# Fitting a minibinder to a MurR/RpiR regulator

A phenylalanine stood out in this binding site, its aromatic ring lying beside a helical surface of methionine, isoleucine and valine, interspersed with arginines. The target was a MurR/RpiR family transcriptional regulator from an unclassified Rhizobium, possibly just one domain of the protein. All the structures and binding effects described here were predicted by computer, and none was measured in a laboratory.

Target sequence: MVRAQSRLCAPKDLEAFRQMIATRLLVFPDRSERVARLALDRPEAIAFGTLQSVARECAVANTTVFRAAQAAGFDGFADFRMMFIRHVRSRHKEK

Starting binder, 73 residues: MSSSESARKIMEAIDKAFEAFDRAMEELIELVEKIPDPKERERLFILLLDIMETIVQGYIEGRREVRRAAARQ

Computed backbone of the complex, before any changes:
């Protein structure tokens, strides 16, 4: 039997993601740091973005965006994006 | 055709459908941004976020199920 597993330590929400970066539990080397910075500065750019639009905005290759999502503990960009969709949704609902 | 090859073709089709959804969502966001009433604009953005969450979650699950089905003993 093969058990499907996602990456360990994927942050539950944007605040956890921010803390993991601040405490250096997550480190994004080279160009992948641009993806992390965009995600922290403008989470809606990830939520409403695509792999291609995020890569374009960060001036990186598509594979760099995908690898940044995996480095953060997600299976891929869609899983990474879901955290931001939920964050933006909660901001609109809460205020 | 092997089940591994079938899974890859199904995965490809799912990915194509999701790309079409993203293009449509981009157009919808642009249309909603043009609505002059700020309360209706905000209400419709929340609706779009609900649609996005549902579809993105379905995409994630769909790929996971195809991958699981392709696994062999």
């Amino acid at each position: 039997m093969v058990r499907a597993q996602s990456r360990l330590c994927a942050p539950k929400d944007l605040e956890a993601f921010r803390q993991m970066i601040a405490t250096r539990l997550l480190v994004f080397p080279d160009r992948s740091e641009r993806v992390a910075r965009l995600a922290l500065d403008r989470p809606e750019a990830i939520a409403f973005g695509t792999l291609q639009s995020v890569a374009r905005e960060c001036a990186v290759a598509n594979t760099t965006v995908f690898r940044a999502a995996q480095a953060a503990g997600f299976d891929g960009f869609a899983d990474f994006r879901m955290m931001f969709i939920r964050h933006v949704r909660s901001r609109h609902k809460e205020k | 055709m092997s089940s591994s090859e079938s899974a890859r073709k199904i995965m490809e089709a799912i990915d194509k459908a999701f790309e079409a959804f993203d293009r449509a969502m981009e157009e919808l966001i642009e249309l909603v941004e043009k609505i002059p009433d700020p309360k209706e604009r905000e209400r419709l953005f929340i609706l779009l976020l609900d649609i996005m969450e549902t579809i993105v979650q379905g995409y994630i699950e769909g790929r996971r199920e195809v991958r699981r089905a392709a696994a062999r003993q």

The binder met the target with two helices. Its first helix placed I29 against that phenylalanine, the target's F48, and D22 beside the target's T50 and R81. Its second helix ran along the target from H92 to A78. Each candidate was made from, and compared with, the parent sequence, meaning the best design up to that point.

## Around the target's H92 and R81

The first candidate changed I to Y at position 46 and L to M at position 49, and it was predicted to bind more weakly than the parent sequence. Both positions lay on the binder's second helix. The tyrosine kept the isoleucine's contact with the target's H92 and also reached K93. Leucine 49 had nestled among the target's F48, V88, R89 and H92, whereas methionine no longer touched H92. The flexible, unbranched methionine may have filled this space less well, though either change could have been responsible.

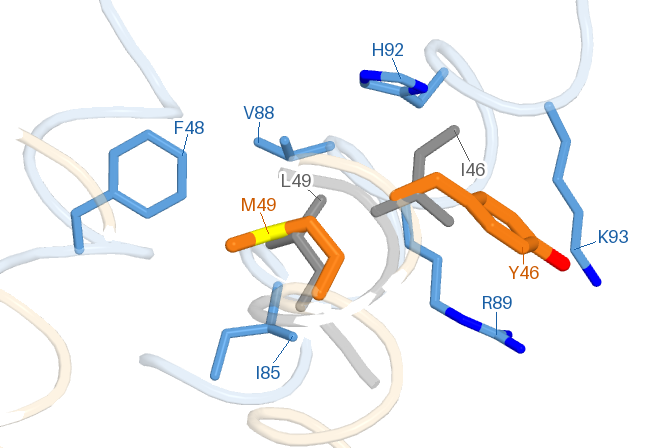
The binder's changes I to Y at position 46 and L to M at position 49, with old side chains in gray, new ones in orange, and target residues including F48, V88, R89, H92 and K93 in blue. Here and below, any dashes link polar atoms that lie close in one sampled model; some don't hold up in repeat predictions, and the text doesn't count them.

With D to E at position 22 and L to F at position 49, the next candidate scored far below the parent sequence. The binder's D22 had rested against the target's T50 and formed a salt bridge with R81, but this candidate could not be placed reliably on the target. A longer acid might have misaligned that bridge, or a rigid ring might have crowded the leucine's space.

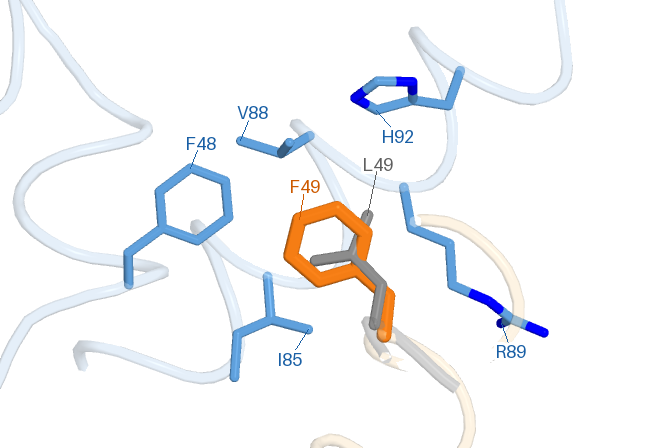
L to F at binder position 49, with the target's F48, V88, R89 and H92.

Changing E to A at position 53 and Q to H at position 73 left predicted binding about the same. The glutamate, midway along the second helix, had touched the target's M82 and formed salt bridges with R86 and R89. Alanine retained only a packing contact with R89, and the binder's terminal residue 73 had no lasting target contact in either form. The bridges apparently contributed little overall, as can happen when charges pair up at the cost of their contact with water.

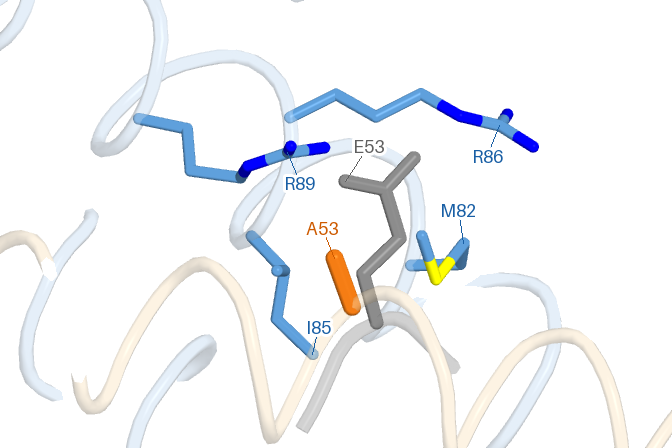
E to A at binder position 53, with the target's M82, I85, R86 and R89.

A candidate with D to H at position 22 was expected to be a much weaker binder. The aspartate's contacts with the target's T50 and R81 gave way to an uncertain binding arrangement. Histidine brought a bulky ring and no negative charge, and this result could not distinguish the two effects.

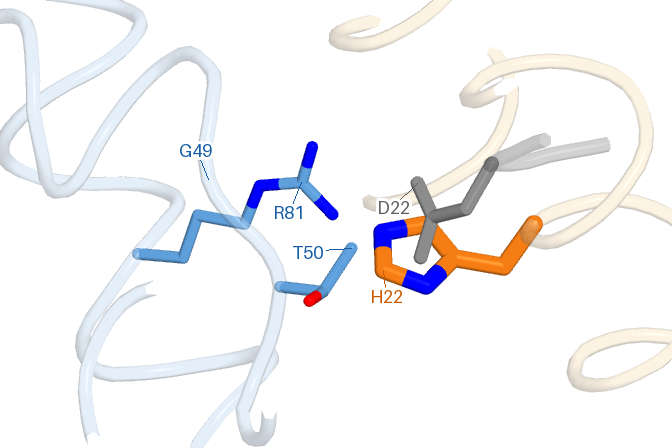
D to H at binder position 22, with the target's G49, T50 and R81.

The change Q to N at position 57 made little difference to predicted binding. On the binder's second helix, both amides only grazed the target's M82 and R86, so shortening the side chain probably had little to disturb. The starting design remained the parent sequence.

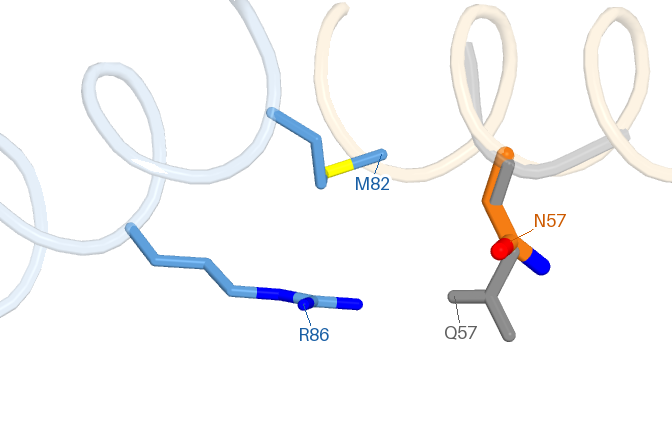
Q to N at binder position 57, with the target's M82 and R86.

The candidate carrying D to N at position 22 was predicted to bind more tightly, and it became the parent sequence. Asparagine stayed against the target's T50 and replaced the salt bridge to R81 with a hydrogen bond. Negative charge was therefore not required here, which pointed to shape or hydrogen-bond geometry as histidine's problem. A neutral amide of aspartate's size may have been easier to shield from water, although the contacts alone did not explain the gain.

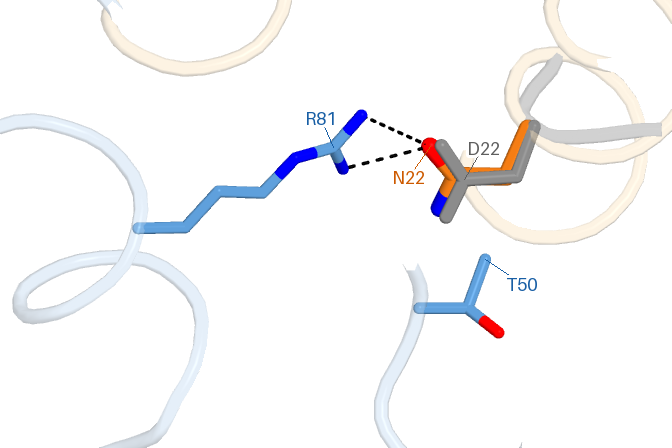
D to N at binder position 22, with the target's T50 and R81.

Combining N to T at position 22 with D to Q at position 50 gave a candidate that scored far below the new parent sequence. No dependable model of the complex emerged. In the parent sequence, N22 had hydrogen-bonded to the target's R81, and D50 on the second helix had formed salt bridges with the target's R89 and K93. Threonine may have been too short to reach R81, and glutamine lacked the charge for those bridges, so either could have contributed.

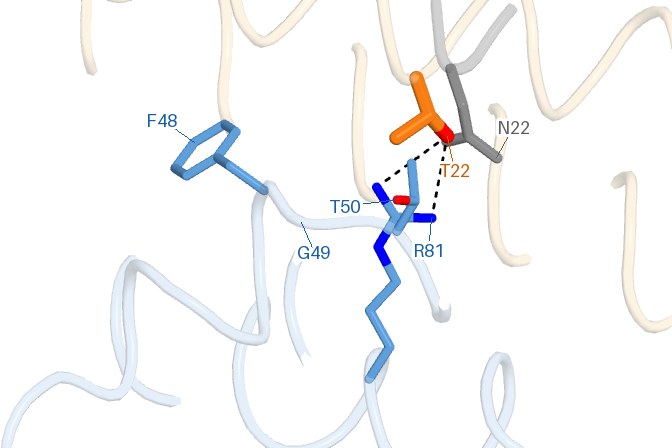
N to T at binder position 22, with the target's F48, G49, T50 and R81.

## The surface from F48 to R89

A candidate with M to L at position 52 and E to S at position 53 was expected to be a stronger binder, and both changes were carried forward. Leucine touched the target's F48 and I85, as methionine had, perhaps with less flexibility to surrender on binding. Serine gave up the glutamate's contact with M82 and its bridges to R86 and R89, and simply lay against R89. The binder's Q57 also lost a hydrogen bond to the target's R86. Neither change could be credited alone, but the acid at position 53 again looked dispensable.

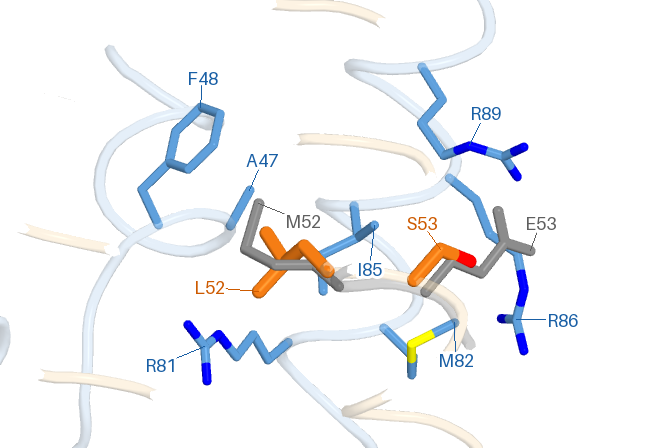
M to L at binder position 52 and E to S at position 53, with target residues including F48, M82, I85, R86 and R89.

Changing F to I at position 18 and L to E at position 49 produced a candidate predicted to bind far more weakly. Its placement on the target was uncertain. The binder's F18, on the first helix, had only brushed the target's R81, while L49 had been surrounded by the target's F48, V88, R89 and H92. Putting a charge against that phenylalanine and valine seemed the likelier cause, though losing F18 might also have unsettled the binder.

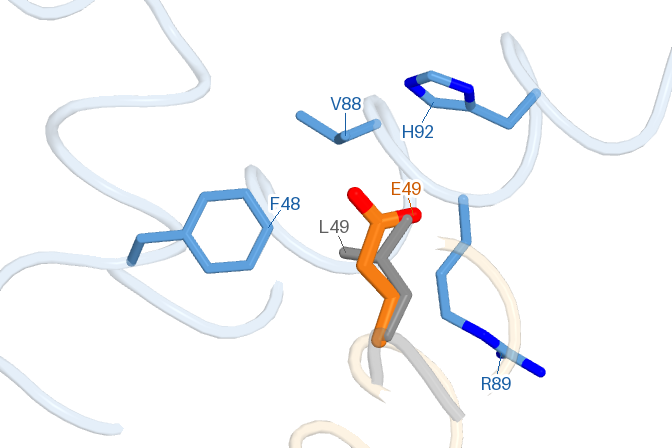
L to E at binder position 49, with the candidate laid onto the earlier design's pose beside the target's F48, V88, R89 and H92.

The single change L to H at position 49 scored far below the parent sequence. This candidate also lacked a reliable position on the target, and here the loss could be assigned to position 49 alone. A flat, polar ring was probably a poor substitute for leucine's branched hydrocarbon against the target's F48 and V88.

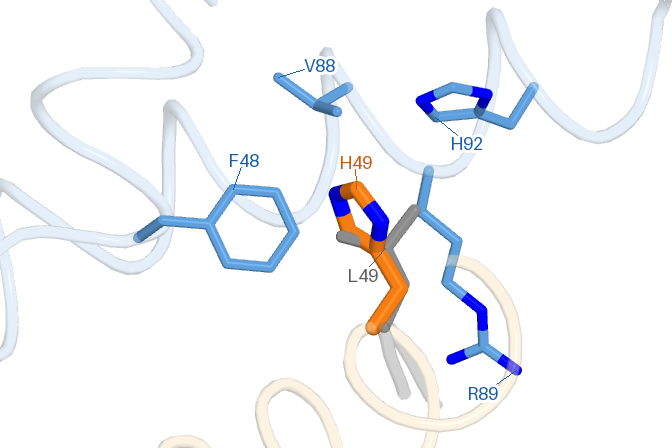
L to H at binder position 49, with the target's F48, V88, R89 and H92.

With V to I at position 32 and S to N at position 53, the candidate was predicted to bind more tightly and took over as the parent sequence. Position 32, on the first helix, had no steady contact with the target before or after, and asparagine lay against the target's R89 as serine had. The differences appeared elsewhere: the binder's L48 met the target's F48 and the binder's Q57 met M82, while the binder's F45 left H92. The helices may have settled slightly differently, but which change caused this was unclear.

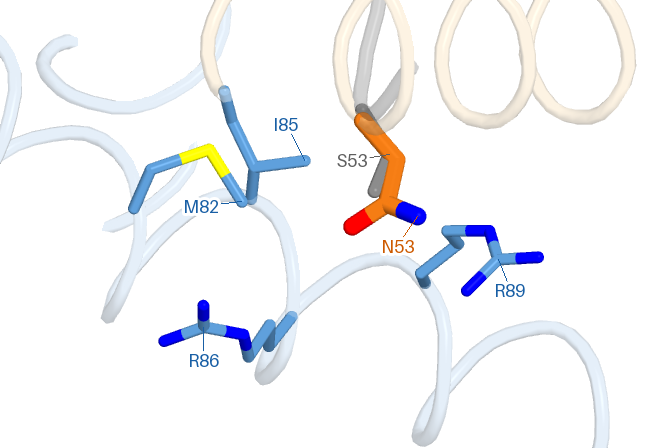
S to N at binder position 53, with the target's M82, I85, R86 and R89.

## Along the length of the interface

The candidate pairing E to G at position 42 with L to Y at position 49 was expected to be a far weaker binder. Glycine removed the hydrogen bond from the binder's E42 to the target's H92 and may have loosened the second helix. Tyrosine touched the same target residues as leucine, and the binder's D50 gained a salt bridge with K93, but the binder's L48 lost the target's F48. The larger ring may have displaced nearby packing, a reminder that touching the same residues need not mean fitting them equally well.

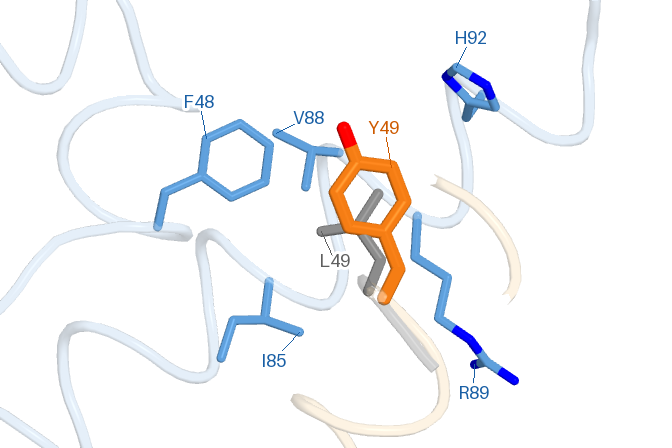
L to Y at binder position 49, with the target's F48, V88, R89 and H92.

Changing I to V at position 60 gave a candidate that scored level with the parent sequence, and the change was not kept. Farther along the second helix, the smaller valine still touched the target's A78 and D79 but fell short of M82, while the binder's V56 picked up R81. This region seemed able to accommodate a small reduction in hydrophobic bulk.

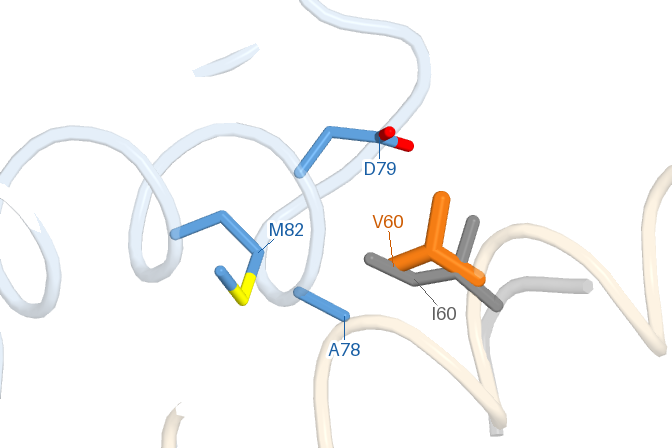
I to V at binder position 60, with the target's A78, D79 and M82.

A candidate with E to R at position 27 and N to S at position 53 was predicted to bind more weakly. Position 27, on the first helix, made no sustained target contact with either charge, and serine still touched the target's R89. However, the binder's L48 lost the target's F48 and its Q57 lost M82, the very contacts that had arrived with N53 and I32. This suggested that asparagine helped support them, although the charge reversal could also have mattered.

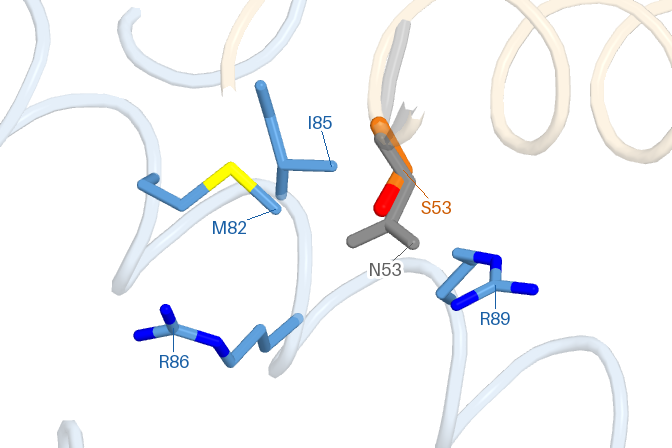
N to S at binder position 53, with the target's M82, I85, R86 and R89.

Predicted binding was essentially unchanged by I to M at position 46 together with A to L at position 70, and neither was retained. Methionine lay against the target's H92 as isoleucine had, suggesting some latitude in shape there. Position 70, near the end of the second helix, stayed clear of the target.

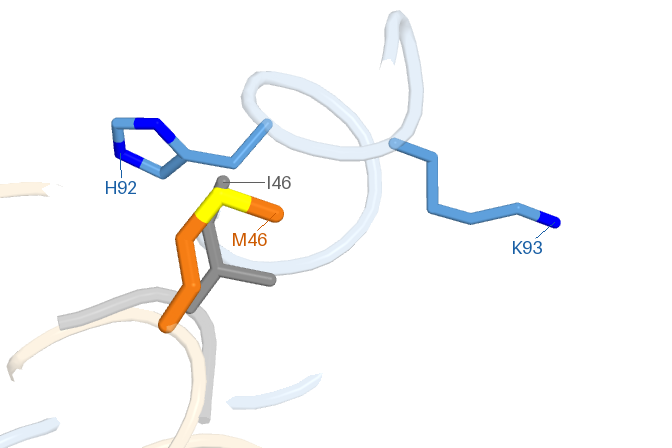
I to M at binder position 46, with the target's H92 and K93.

The changes E to T at position 42 and L to M at position 49 together scored far below the parent sequence. The shorter threonine lost the hydrogen bond to the target's H92, and methionine again kept F48, V88 and R89 while missing H92. Letting go of that histidine at both positions plausibly explained the large drop, though the two effects could not be separated.

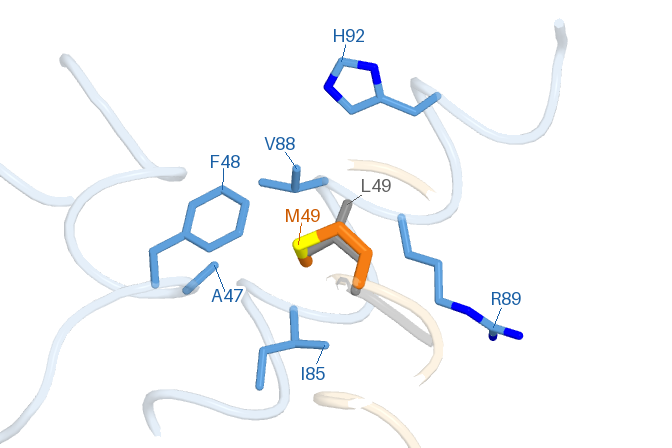
L to M at binder position 49, with target residues including F48, V88, R89 and H92.

## Beside the target's R81

The candidate with N to Y at position 22 was expected to be a much weaker binder. Asparagine had fitted against the target's T50 and hydrogen-bonded to R81, but tyrosine left no trustworthy bound arrangement. Taken with the histidine result, this suggested that the spot could not accommodate a ring.

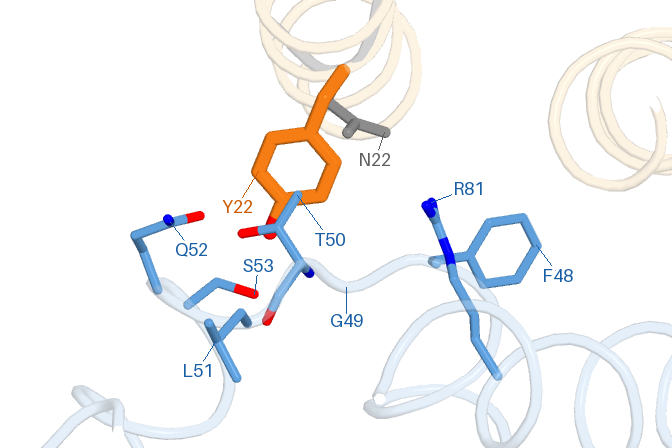
N to Y at binder position 22, with the candidate laid onto the earlier design's pose beside target residues including F48, T50 and R81.

Changing L to M at position 52 and V to I at position 56 gave a candidate predicted to bind far more weakly. Methionine kept the target's F48 and I85. Isoleucine kept M82 but traded valine's contact with I85 for one with R81, and the binder's Q57 lost M82. Because earlier parent sequences had carried M52, crowding by isoleucine was a tempting explanation, but neither change was tested alone.

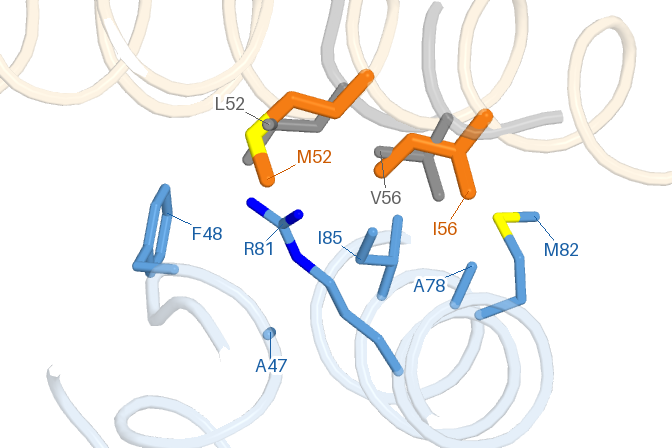
L to M at binder position 52 and V to I at position 56, with target residues including F48, R81, M82 and I85.

With N to Q at position 22, the candidate scored about even with the parent sequence, which stayed in place. Glutamine preserved the contact with the target's T50 and the hydrogen bond to R81, although the binder's L52 lost the target's I85. A longer side chain was evidently tolerated here when it was a flexible amide.

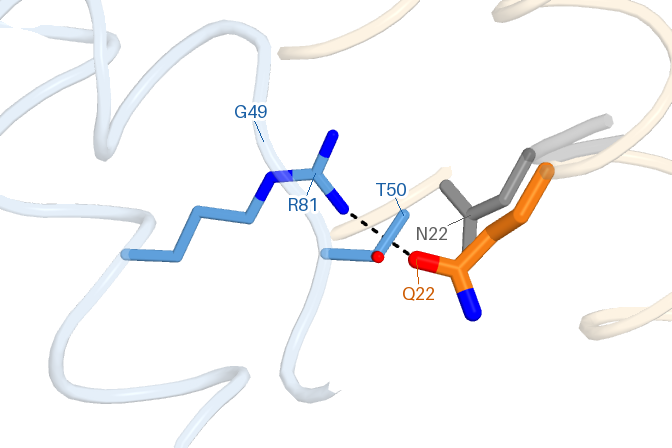
N to Q at binder position 22, with the target's G49, T50 and R81.

## The whole interface

The best design differed from the start by D to N at position 22, V to I at position 32, M to L at position 52 and E to N at position 53. It was predicted to bind far more tightly than the starting design, with a confidently modelled interface.

Final sequence: MSSSESARKIMEAIDKAFEAFNRAMEELIELIEKIPDPKERERLFILLLDILNTIVQGYIEGRREVRRAAARQ

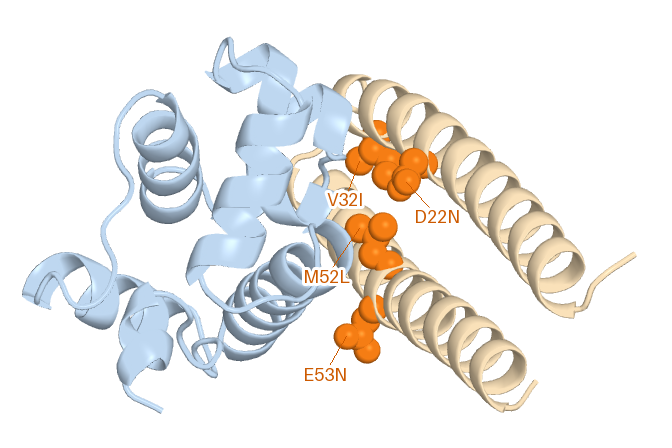
The final complex, with the target in pale blue, the binder in pale orange and the side chains that differ from the start as orange spheres.

The predictions favored a hydrophobic center around the target's F48 and I85. The binder's I29, F45, L48, L49 and L52 gathered around F48, and its V56 covered M82 and I85. Leucine at position 49 looked especially important, since every candidate that replaced it scored lower, although only histidine was tested alone. Farther along, the binder's Y59 and I60 covered the target's A78, with valine also acceptable at position 60, and its R64 paired with the target's D75 and D79.

Around that center, the predictions favored an amide, N or Q, at binder position 22 to hydrogen-bond with the target's R81. Position 53 did best with a neutral asparagine against the target's R89, in combination with I32 and L52. At the target's H92, the binder's position 46 accepted I or M. Keeping the binder's E42 for H92 and D50 for R89 seemed prudent, though each was only replaced alongside another change.

The predictions argued against rings at position 22, against aromatic, charged or methionine side chains at position 49, and against combining M52 with I56. Despite its many arginines, this target appeared to reward well-fitted hydrophobic side chains and neutral amides more than an acid at every opportunity.